# Holding on to a greasy, loop-rich surface: a nanobody against an SgcJ/EcaC family oxidoreductase

The target is an SgcJ/EcaC family oxidoreductase from Actinomycetes, and the site poses a chemical puzzle. Much of it is loop, rich in glycine and proline, which offer a binder few side-chain handles. Beside the loops lies a hydrophobic patch that includes L43, A46, L48 and M58, while F96 supplies an exposed aromatic ring. A binder must cover these greasy surfaces and also follow the loops.

Every structure and every binding outcome here is a computer prediction; nothing has been measured.

The target sequence: MSVTTEVVADAVRAVFDELSRTWAAGDGDGFAAHFADDATVVLPGAHLPSRDAIRAGMTAAFAGPLKGTSRSHQVLSARALGTDAAVVVTDSRTEFAGSPGPAEWATWVFTRRDDRWLVAAYHGCPQASA

The binder is a nanobody, numbered sequentially along its chain. The starting sequence: QVQLVESGGGSVQAGGSLRLSCAASGRTSSIFMMAWFRQAPGKERENVAVIFSEDGSTYYAESVKGRFTISRDNAKNTVYLQMNSLKPEDTAVYYCAAYVGPGGLARYFNAKTYWGQGTQVTVSS

The predicted pose of the binder on its target:
């Protein structure tokens, strides 16, 4: 089995589509299902150390300030790290009331487990300080 | 603790204008985002407009873009919704929301949401 940049990009794009769909649905359980059980999310001011923490945090956010929002991801680069991992960089944006909000950069680590690509780590930050 | 008081609702003919106000009081320095929502009879509450405290950026639902303007008077901790070219479909109870949270993106996961009492807007044809 060969894992190239193009193959990895196609596989992770499918995961991003699902992450965007579950976000728009406000579905914390469905969103978190794309994360490995020991996945981490790090962003300014937050550290979510597990899938359960991610599920709970996103469920709360979808009931609060992220209610009615959607989120999109544009893959800027994707690199295979052997056969079962990849590093991906995105330009990501949350849409508030249907309008694009501030742009964010994010680095994602993906792991392939049982023929599924799952997020193992996410680190995001605002682009706007530039 | 944040309290929100909406005002400015009322009845108007189609094509008319109204300006809603939402005055925030209490611990307002930690408000990072404010929004207007509306709820028509038999429908879910929907987000109409959003304004961010830090940079003043604004976002609008497609159904109101070009007709509604959200703005903020920082000195008065008051957010406004200028509603022009009103249509019968804009008839709803309009609610102000404020979101209080820690700094950075963590605020989205630990935000406390405060709602006003709502103000009725009725647009007749």
């Amino acid at each position: 089995m060969s894992v190239t940049t193009e193959v990895v990009a196609d596989a992770v794009r499918a995961v991003f589509d699902e992450l965007s769909r579950t976000w728009a649905a406000g579905d914390g359980d469905g969103f978190a299902a794309h994360f490995a059980d020991d996945a981490t999310v790090v962003l300014p001011g937050a550290h979510l150390p597990s899938r359960d923490a991610i599920r709970a945090g996103m469920t709360a956010a979808f009931a609060g300030p992220l209610k009615g929002t959607s989120r999109s991801h544009q893959v800027l680069s994707a690199r295979a790290l052997g056969t079962d991992a990849a590093v991906v960089v995105t330009d990501s944006r949350t849409e508030f009331a249907g309008s694009p909000g501030p742009a964010e950069w994010a680095t994602w680590v993906f792991t392939r487990r049982d023929d599924r690509w799952l997020v193992a780590a996410y680190h995001g930050c605002p682009q706007a300080s530039a | 603790q944040v309290q929100l008081v909406e005002s400015g609702g009322g009845s108007v003919q189609a094509g008319g204008s109204l300006r809603l106000s939402c005055a925030a009081s209490g611990r307002t320095s930690s408000i990072f985002m404010m929004a207007w929502f509306r709820q028509a009879p038999g429908k879910e509450r929907e987000n109409v407009a959003v304004i961010f405290s830090e940079d003043g950026s604004t976002y609008y639902a497609e159904s109101v873009k070009g007709r509604f303007t959200i703005s903020r008077d920082n000195a008065k901790n008051t957010v406004y919704l200028q509603m022009n070219s009103l249509k019968p479909e804009d008839t709803a109870v309009y609610y102000c929301a404020a979101y209080v949270g820690p700094g950075g993106l963590a605020r989205y996961f630990n935000a406390k949401t405060y709602w006003g009492q709502g103000t009725q807007v009725t647009v007749s044809s």

In the starting model, the binder's F109 covers the hydrophobic patch, Y59 lies against F96 and the 99–101 loop, and F32, Y99 and Y108 gather around P65. Each step mutates the parent sequence, the best design so far. Mutations are kept only if binding is predicted to improve.

## F109 and the hydrophobic patch

Step 1. Does G103A/F109Y, a pair in CDR3, make the binder–target association less stable?

Result: Yes, the association is predicted to become less stable, so the parent sequence stays. F109 touches the target's L43, A46, L48, G57 and M58, whereas G103 has no steady contact. The new model doesn't place either residue reliably. Tyrosine keeps the ring but adds a polar hydroxyl, which probably suits this greasy patch less well.

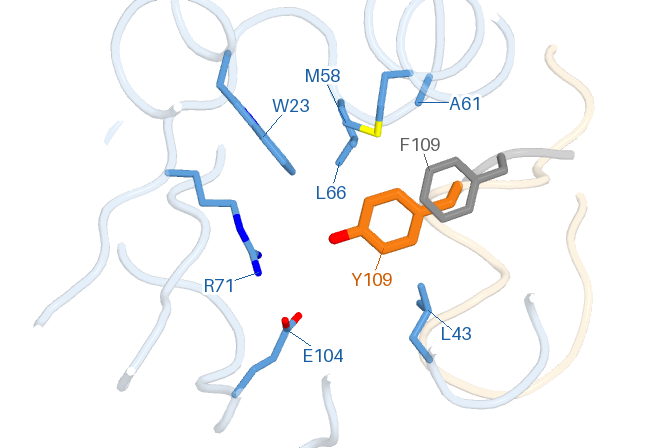
F109Y near target residues L43, M58, A61 and L66, with the old side chain in gray, the new one in orange and the target in blue. Here and below, any dashes link polar atoms that lie close in one sampled model; a bond that most other predictions lack is treated as absent in the text.

## CDR2, F96 and the 99–101 loop

Step 2. If the F52M/V100S variant were made, with one mutation in CDR2 and one in CDR3, would it lose grip on the target?

Result: No, its grip is predicted to tighten, and both mutations are carried forward. F52 rests against the target's F96, and M52 does the same. Residue 100 has no steady contact before or after. Methionine's flexible, greasy side chain plausibly suits F96, but the pair was tested together, so the credit can't be divided.

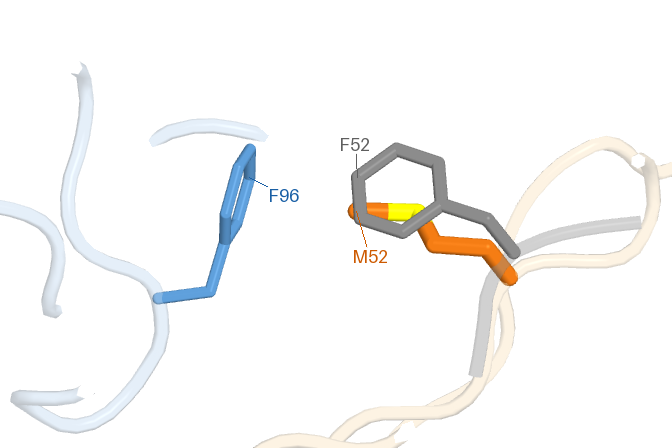
F52M beside target residue F96.

Step 3. Is binding gained or reduced with Y59T/Y99M, which changes a CDR2 and a CDR3 tyrosine?

Result: Reduced, by a wide margin in the prediction; the parent sequence stays. Y59 covers the target's F96, S99, P100 and G101, while Y99 touches G64 and P65. Neither replacement has a dependable modelled position. Both mutations remove an aromatic ring, a likely cost at a surface covered by broad side chains.

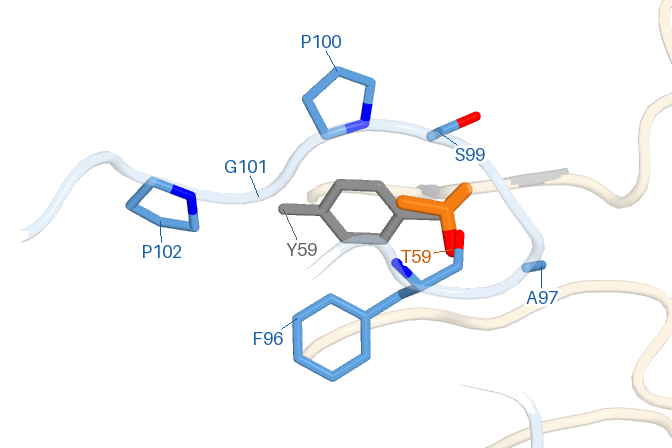
Y59T near target residues F96, S99, P100 and G101, with the variant laid onto the earlier design's pose.

Step 4. What's the likely effect of Y59T/Y99F, which repeats the CDR2 mutation but leaves a ring at position 99?

Result: Likely a large loss in binding, by prediction, and the pair is dropped. The contacts at stake are the same as in step 3. Keeping an aromatic at 99 doesn't rescue the design, which points toward Y59T as a shared problem, though neither mutation was tested alone. Threonine is much smaller than tyrosine and probably leaves F96 and its neighboring loop poorly covered.

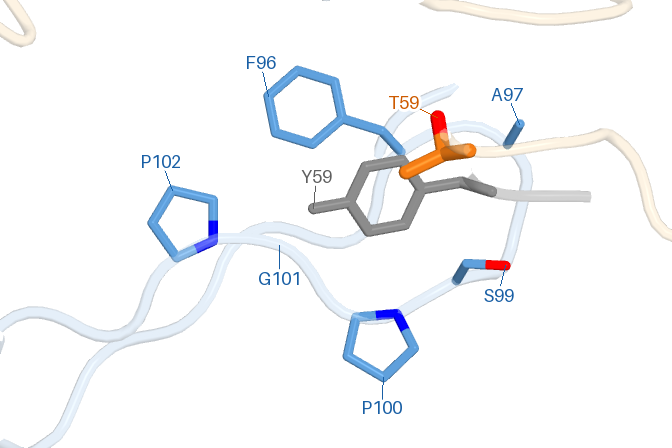
Y59T near target residues F96, S99, P100 and G101.

Step 5. Does M52I/Y59M, a double change within CDR2, make the association less stable?

Result: Yes, far less stable according to the prediction, so M52 and Y59 remain. Both residues touch the target's F96, and Y59 also reaches S99, P100 and G101. The variant's contacts can't be read with confidence. Methionine at 59 is greasy but has no ring, which may be the weakness; the part played by M52I can't be separated.

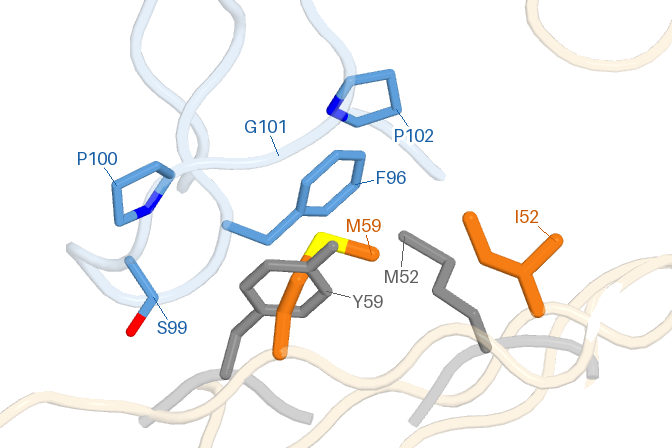
Y59M and M52I near target residues F96, S99, P100 and G101.

## CDR3 beside L43 and P44

Step 6. If the S100A/L105A variant were made, both mutations in CDR3, would it lose grip on the target?

Result: No, a tighter grip is predicted, and both alanines join the parent sequence. L105 lies against the target's L43 and P44, and its backbone hydrogen-bonds with the backbone of P44. A105 keeps that hydrogen bond and the L43 contact but gives up the side-chain contact with P44. Residue 100 has no steady contact either way. Perhaps the smaller side chain fits more easily here, but the contacts alone don't explain a gain.

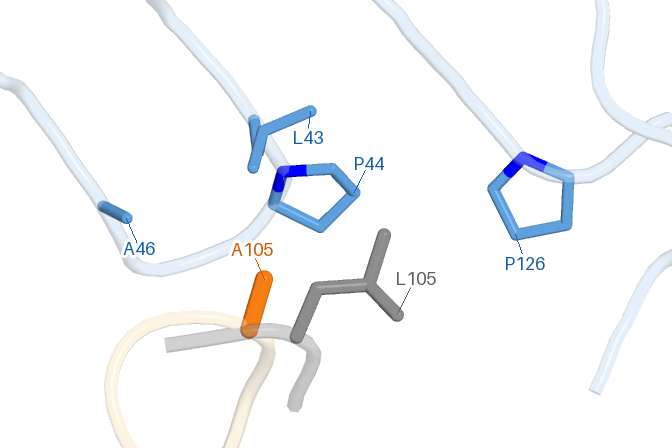
L105A near target residues L43, P44 and A46.

Step 7. Is binding gained or reduced with S30G/N110D, one mutation in CDR1 and one in CDR3?

Result: Neither; predicted binding is about the same, and the parent sequence stays. Neither position has a steady target contact before or after the change. Even the negative charge of D110 has no steady partner on the target, which fits the flat result.

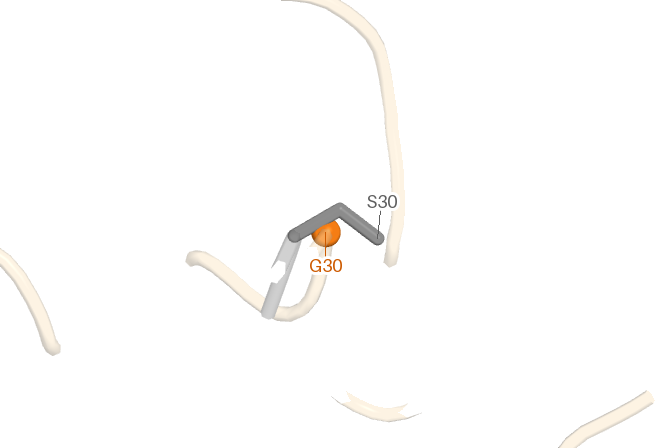
S30G, with no target residue close enough to be drawn.

## F96 and the patch, from both sides

Step 8. What's the likely effect of M52P/R107K, which pairs a CDR2 mutation with one in CDR3?

Result: Likely a loss in binding, and a large one by prediction; neither mutation is kept. M52 sits against the target's F96, while R107 only grazes P65. Since R107K preserves the positive charge, the rigid, shorter proline is the more natural suspect, but the two weren't tested apart.

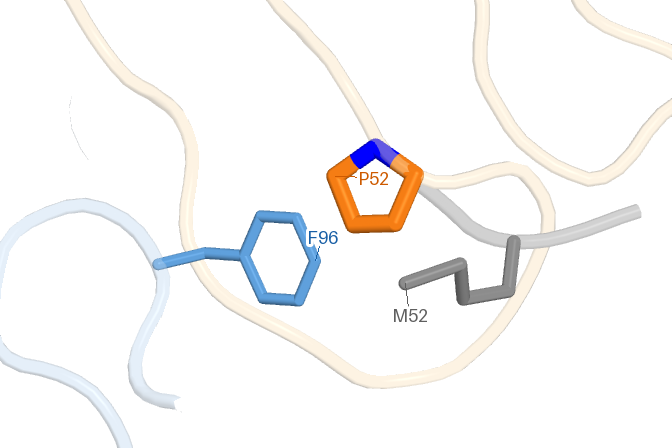
M52P beside target residue F96.

Step 9. Does F109S/T113H, another CDR3 pair, make the association less stable?

Result: Yes, much less stable in the prediction, and F109 stays. That ring meets the target's L43, A46, L48, G57 and M58; T113 makes only slight contact with G64. Serine is small and polar, so it probably leaves the patch largely uncovered. Any effect of the bulkier H113 is mixed in.

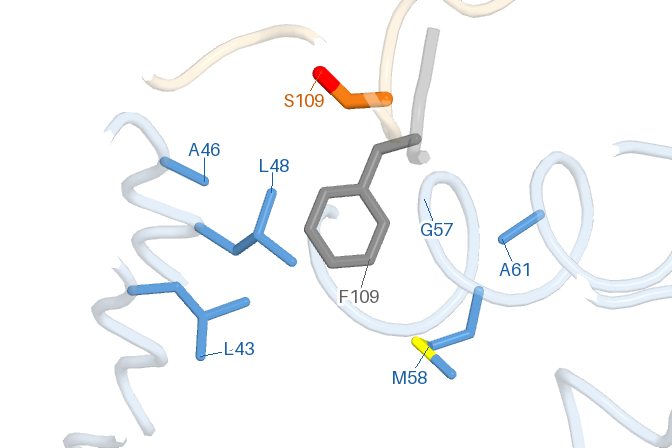
F109S near target residues L43, A46, L48, G57 and M58, with the variant laid onto the earlier design's pose.

## Around P65 and L66

Step 10. If the F32G/Y108R variant were made, changing CDR1 and CDR3, would it lose grip on the target?

Result: Yes, its grip is predicted to loosen greatly, so the parent sequence is unchanged. F32 touches the target's P65, and Y108 touches P65 and L66. Glycine has no side chain to offer, and arginine brings a charge to a greasy spot. Either could hurt, and the test doesn't say which matters more.

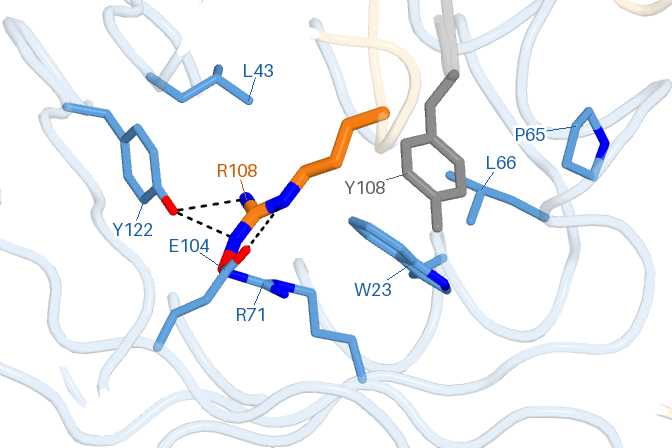
Y108R near target residues P65, L66, L43 and R71.

Step 11. Is binding gained or reduced with Y59L/G104V, one mutation in CDR2 and one in CDR3?

Result: Reduced, again by a large predicted margin, and both are dropped. Y59 spans the target's F96, S99, P100 and G101; G104 has only a marginal contact with P44. Leucine is hydrophobic but smaller than tyrosine and not aromatic, so greasiness alone may not be enough at 59. The added bulk of V104 could also contribute.

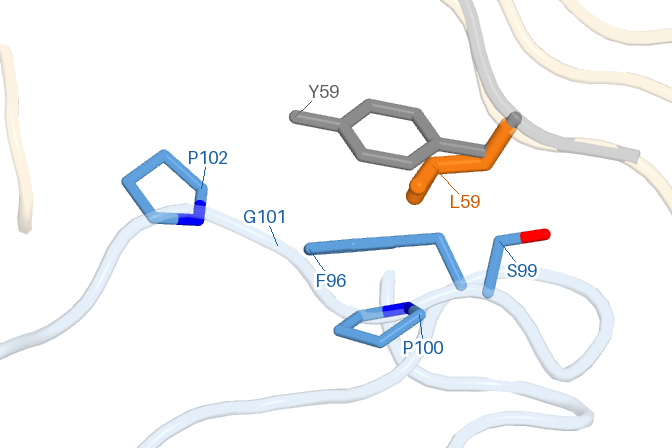
Y59L near target residues F96, S99, P100 and G101, with the variant laid onto the earlier design's pose.

Step 12. What's the likely effect of A106P/F109D, both in CDR3?

Result: Likely a severe loss in binding, by prediction; the parent sequence stays. A106 touches the target's A46, and F109 covers L43, A46, L48, G57 and M58. Putting a negative charge against that hydrophobic patch is a probable cause, although proline's rigidity at 106 may add to the damage.

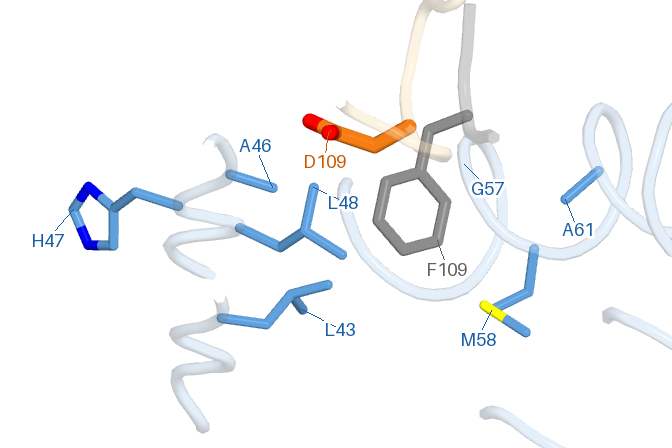
F109D near target residues L43, A46, L48, G57 and M58.

Step 13. Does F32S/Y108I, in CDR1 and CDR3, make the association less stable?

Result: Yes, far less stable by prediction, so F32 and Y108 remain. Both aromatics touch the target's P65, and Y108 also meets L66. Isoleucine stays hydrophobic where arginine did not, yet the outcome is still poor. Losing two rings beside P65 is a reasonable explanation, with the blame shared between them.

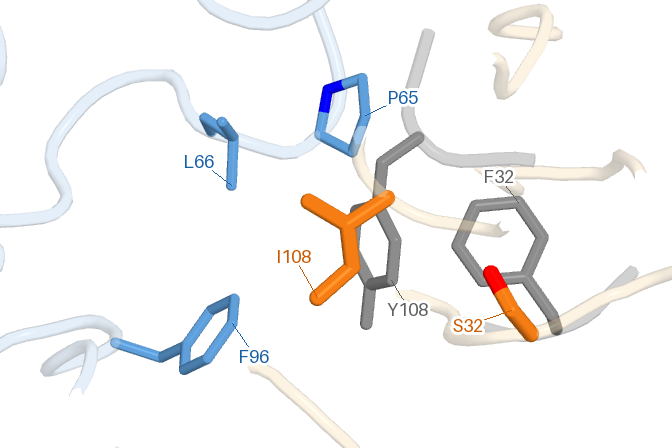
Y108I and F32S near target residues P65, L66 and F96.

## CDR2 and CDR3, near the target and away from it

Step 14. If the S57A/P102G variant were made, with mutations in CDR2 and CDR3, would it lose grip on the target?

Result: No, its grip is predicted to tighten, and both mutations are carried forward. Neither position has a steady target contact before or after, so the contacts don't explain the gain. An indirect effect on the loops is possible, but nothing here demonstrates it.

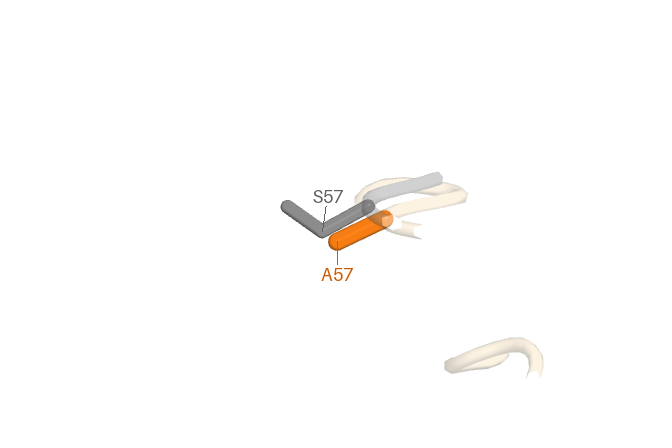
S57A, with no target residue close enough to be drawn.

Step 15. Is binding gained or reduced with V50S/F109V, in CDR2 and CDR3?

Result: Reduced, and heavily, according to the prediction; neither mutation is kept. V50 has only a faint contact with the target's F96, while F109 holds its usual place over L43, A46, L48, G57 and M58. Valine is greasy but much smaller than phenylalanine, so it probably covers less of the patch.

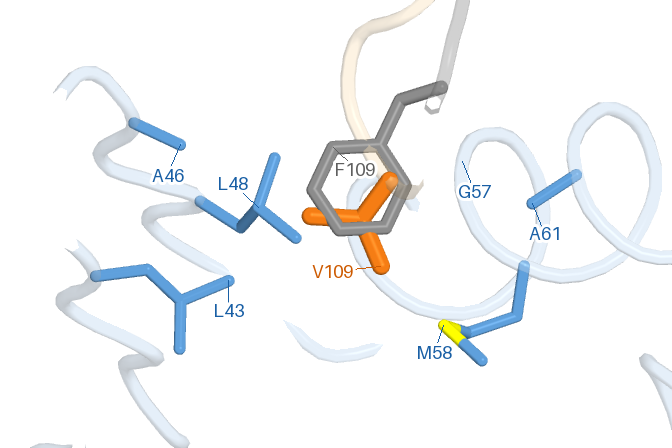
F109V near target residues L43, A46, L48, G57 and M58.

Step 16. What's the likely effect of V50Y/F109L, which changes the same two positions?

Result: Likely a large loss in binding, by prediction, and the parent sequence stands. The original contacts are those of step 15. Leucine is larger than valine but still lacks a ring, which may be why it doesn't replace F109. The much bulkier Y50 could also be at fault.

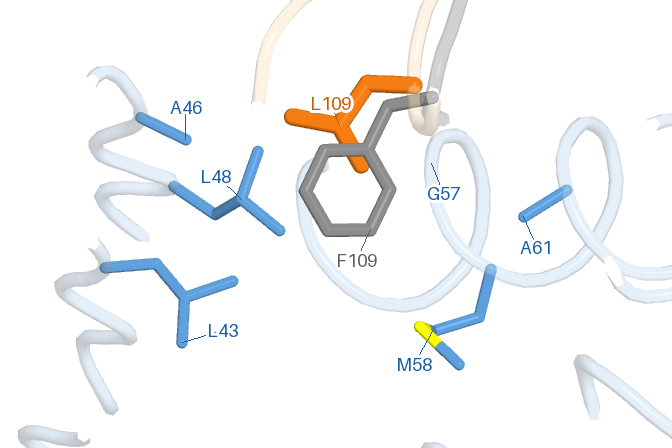
F109L near target residues L43, A46, L48, G57 and M58, with the variant laid onto the earlier design's pose.

## The best design and what this target wants

The best design is the parent sequence left by step 14. It carries F52M, S57A, V100A, P102G and L105A, and is predicted to bind far better than the start, with a confidently modelled interface.

The final sequence: QVQLVESGGGSVQAGGSLRLSCAASGRTSSIFMMAWFRQAPGKERENVAVIMSEDGATYYAESVKGRFTISRDNAKNTVYLQMNSLKPEDTAVYYCAAYAGGGGAARYFNAKTYWGQGTQVTVSS

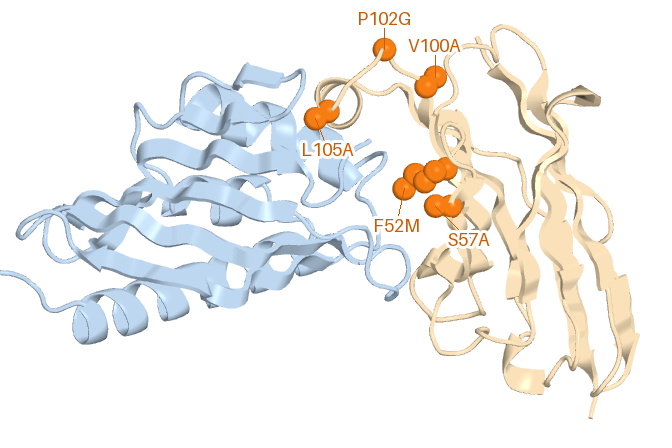
The whole final complex, with the target in pale blue, the binder in pale orange and the side chains that differ from the start as orange spheres.

The predictions favor a phenylalanine at 109, set against the target's L43, A46, L48, G57 and M58. Tyrosine, serine, aspartate, valine and leucine all fared worse there, though always alongside a second mutation. They also favor tyrosine at 59, facing F96 and the 99–101 loop: threonine, methionine and leucine each came with a large predicted loss, again in pairs.

Around P65, the safest course is to keep the aromatics F32, Y99 and Y108, though their separate contributions are unresolved. At 52, methionine looks suitable against F96, while isoleucine and proline appeared only in losing pairs. At 105, alanine is acceptable and retains the backbone hydrogen bond with P44.

What to avoid, on these predictions, is polarity or charge against the hydrophobic patch, and small or ringless side chains where F109 and Y59 sit. Positions without target contact still deserve testing: S57A/P102G was predicted to help for reasons the contacts don't reveal.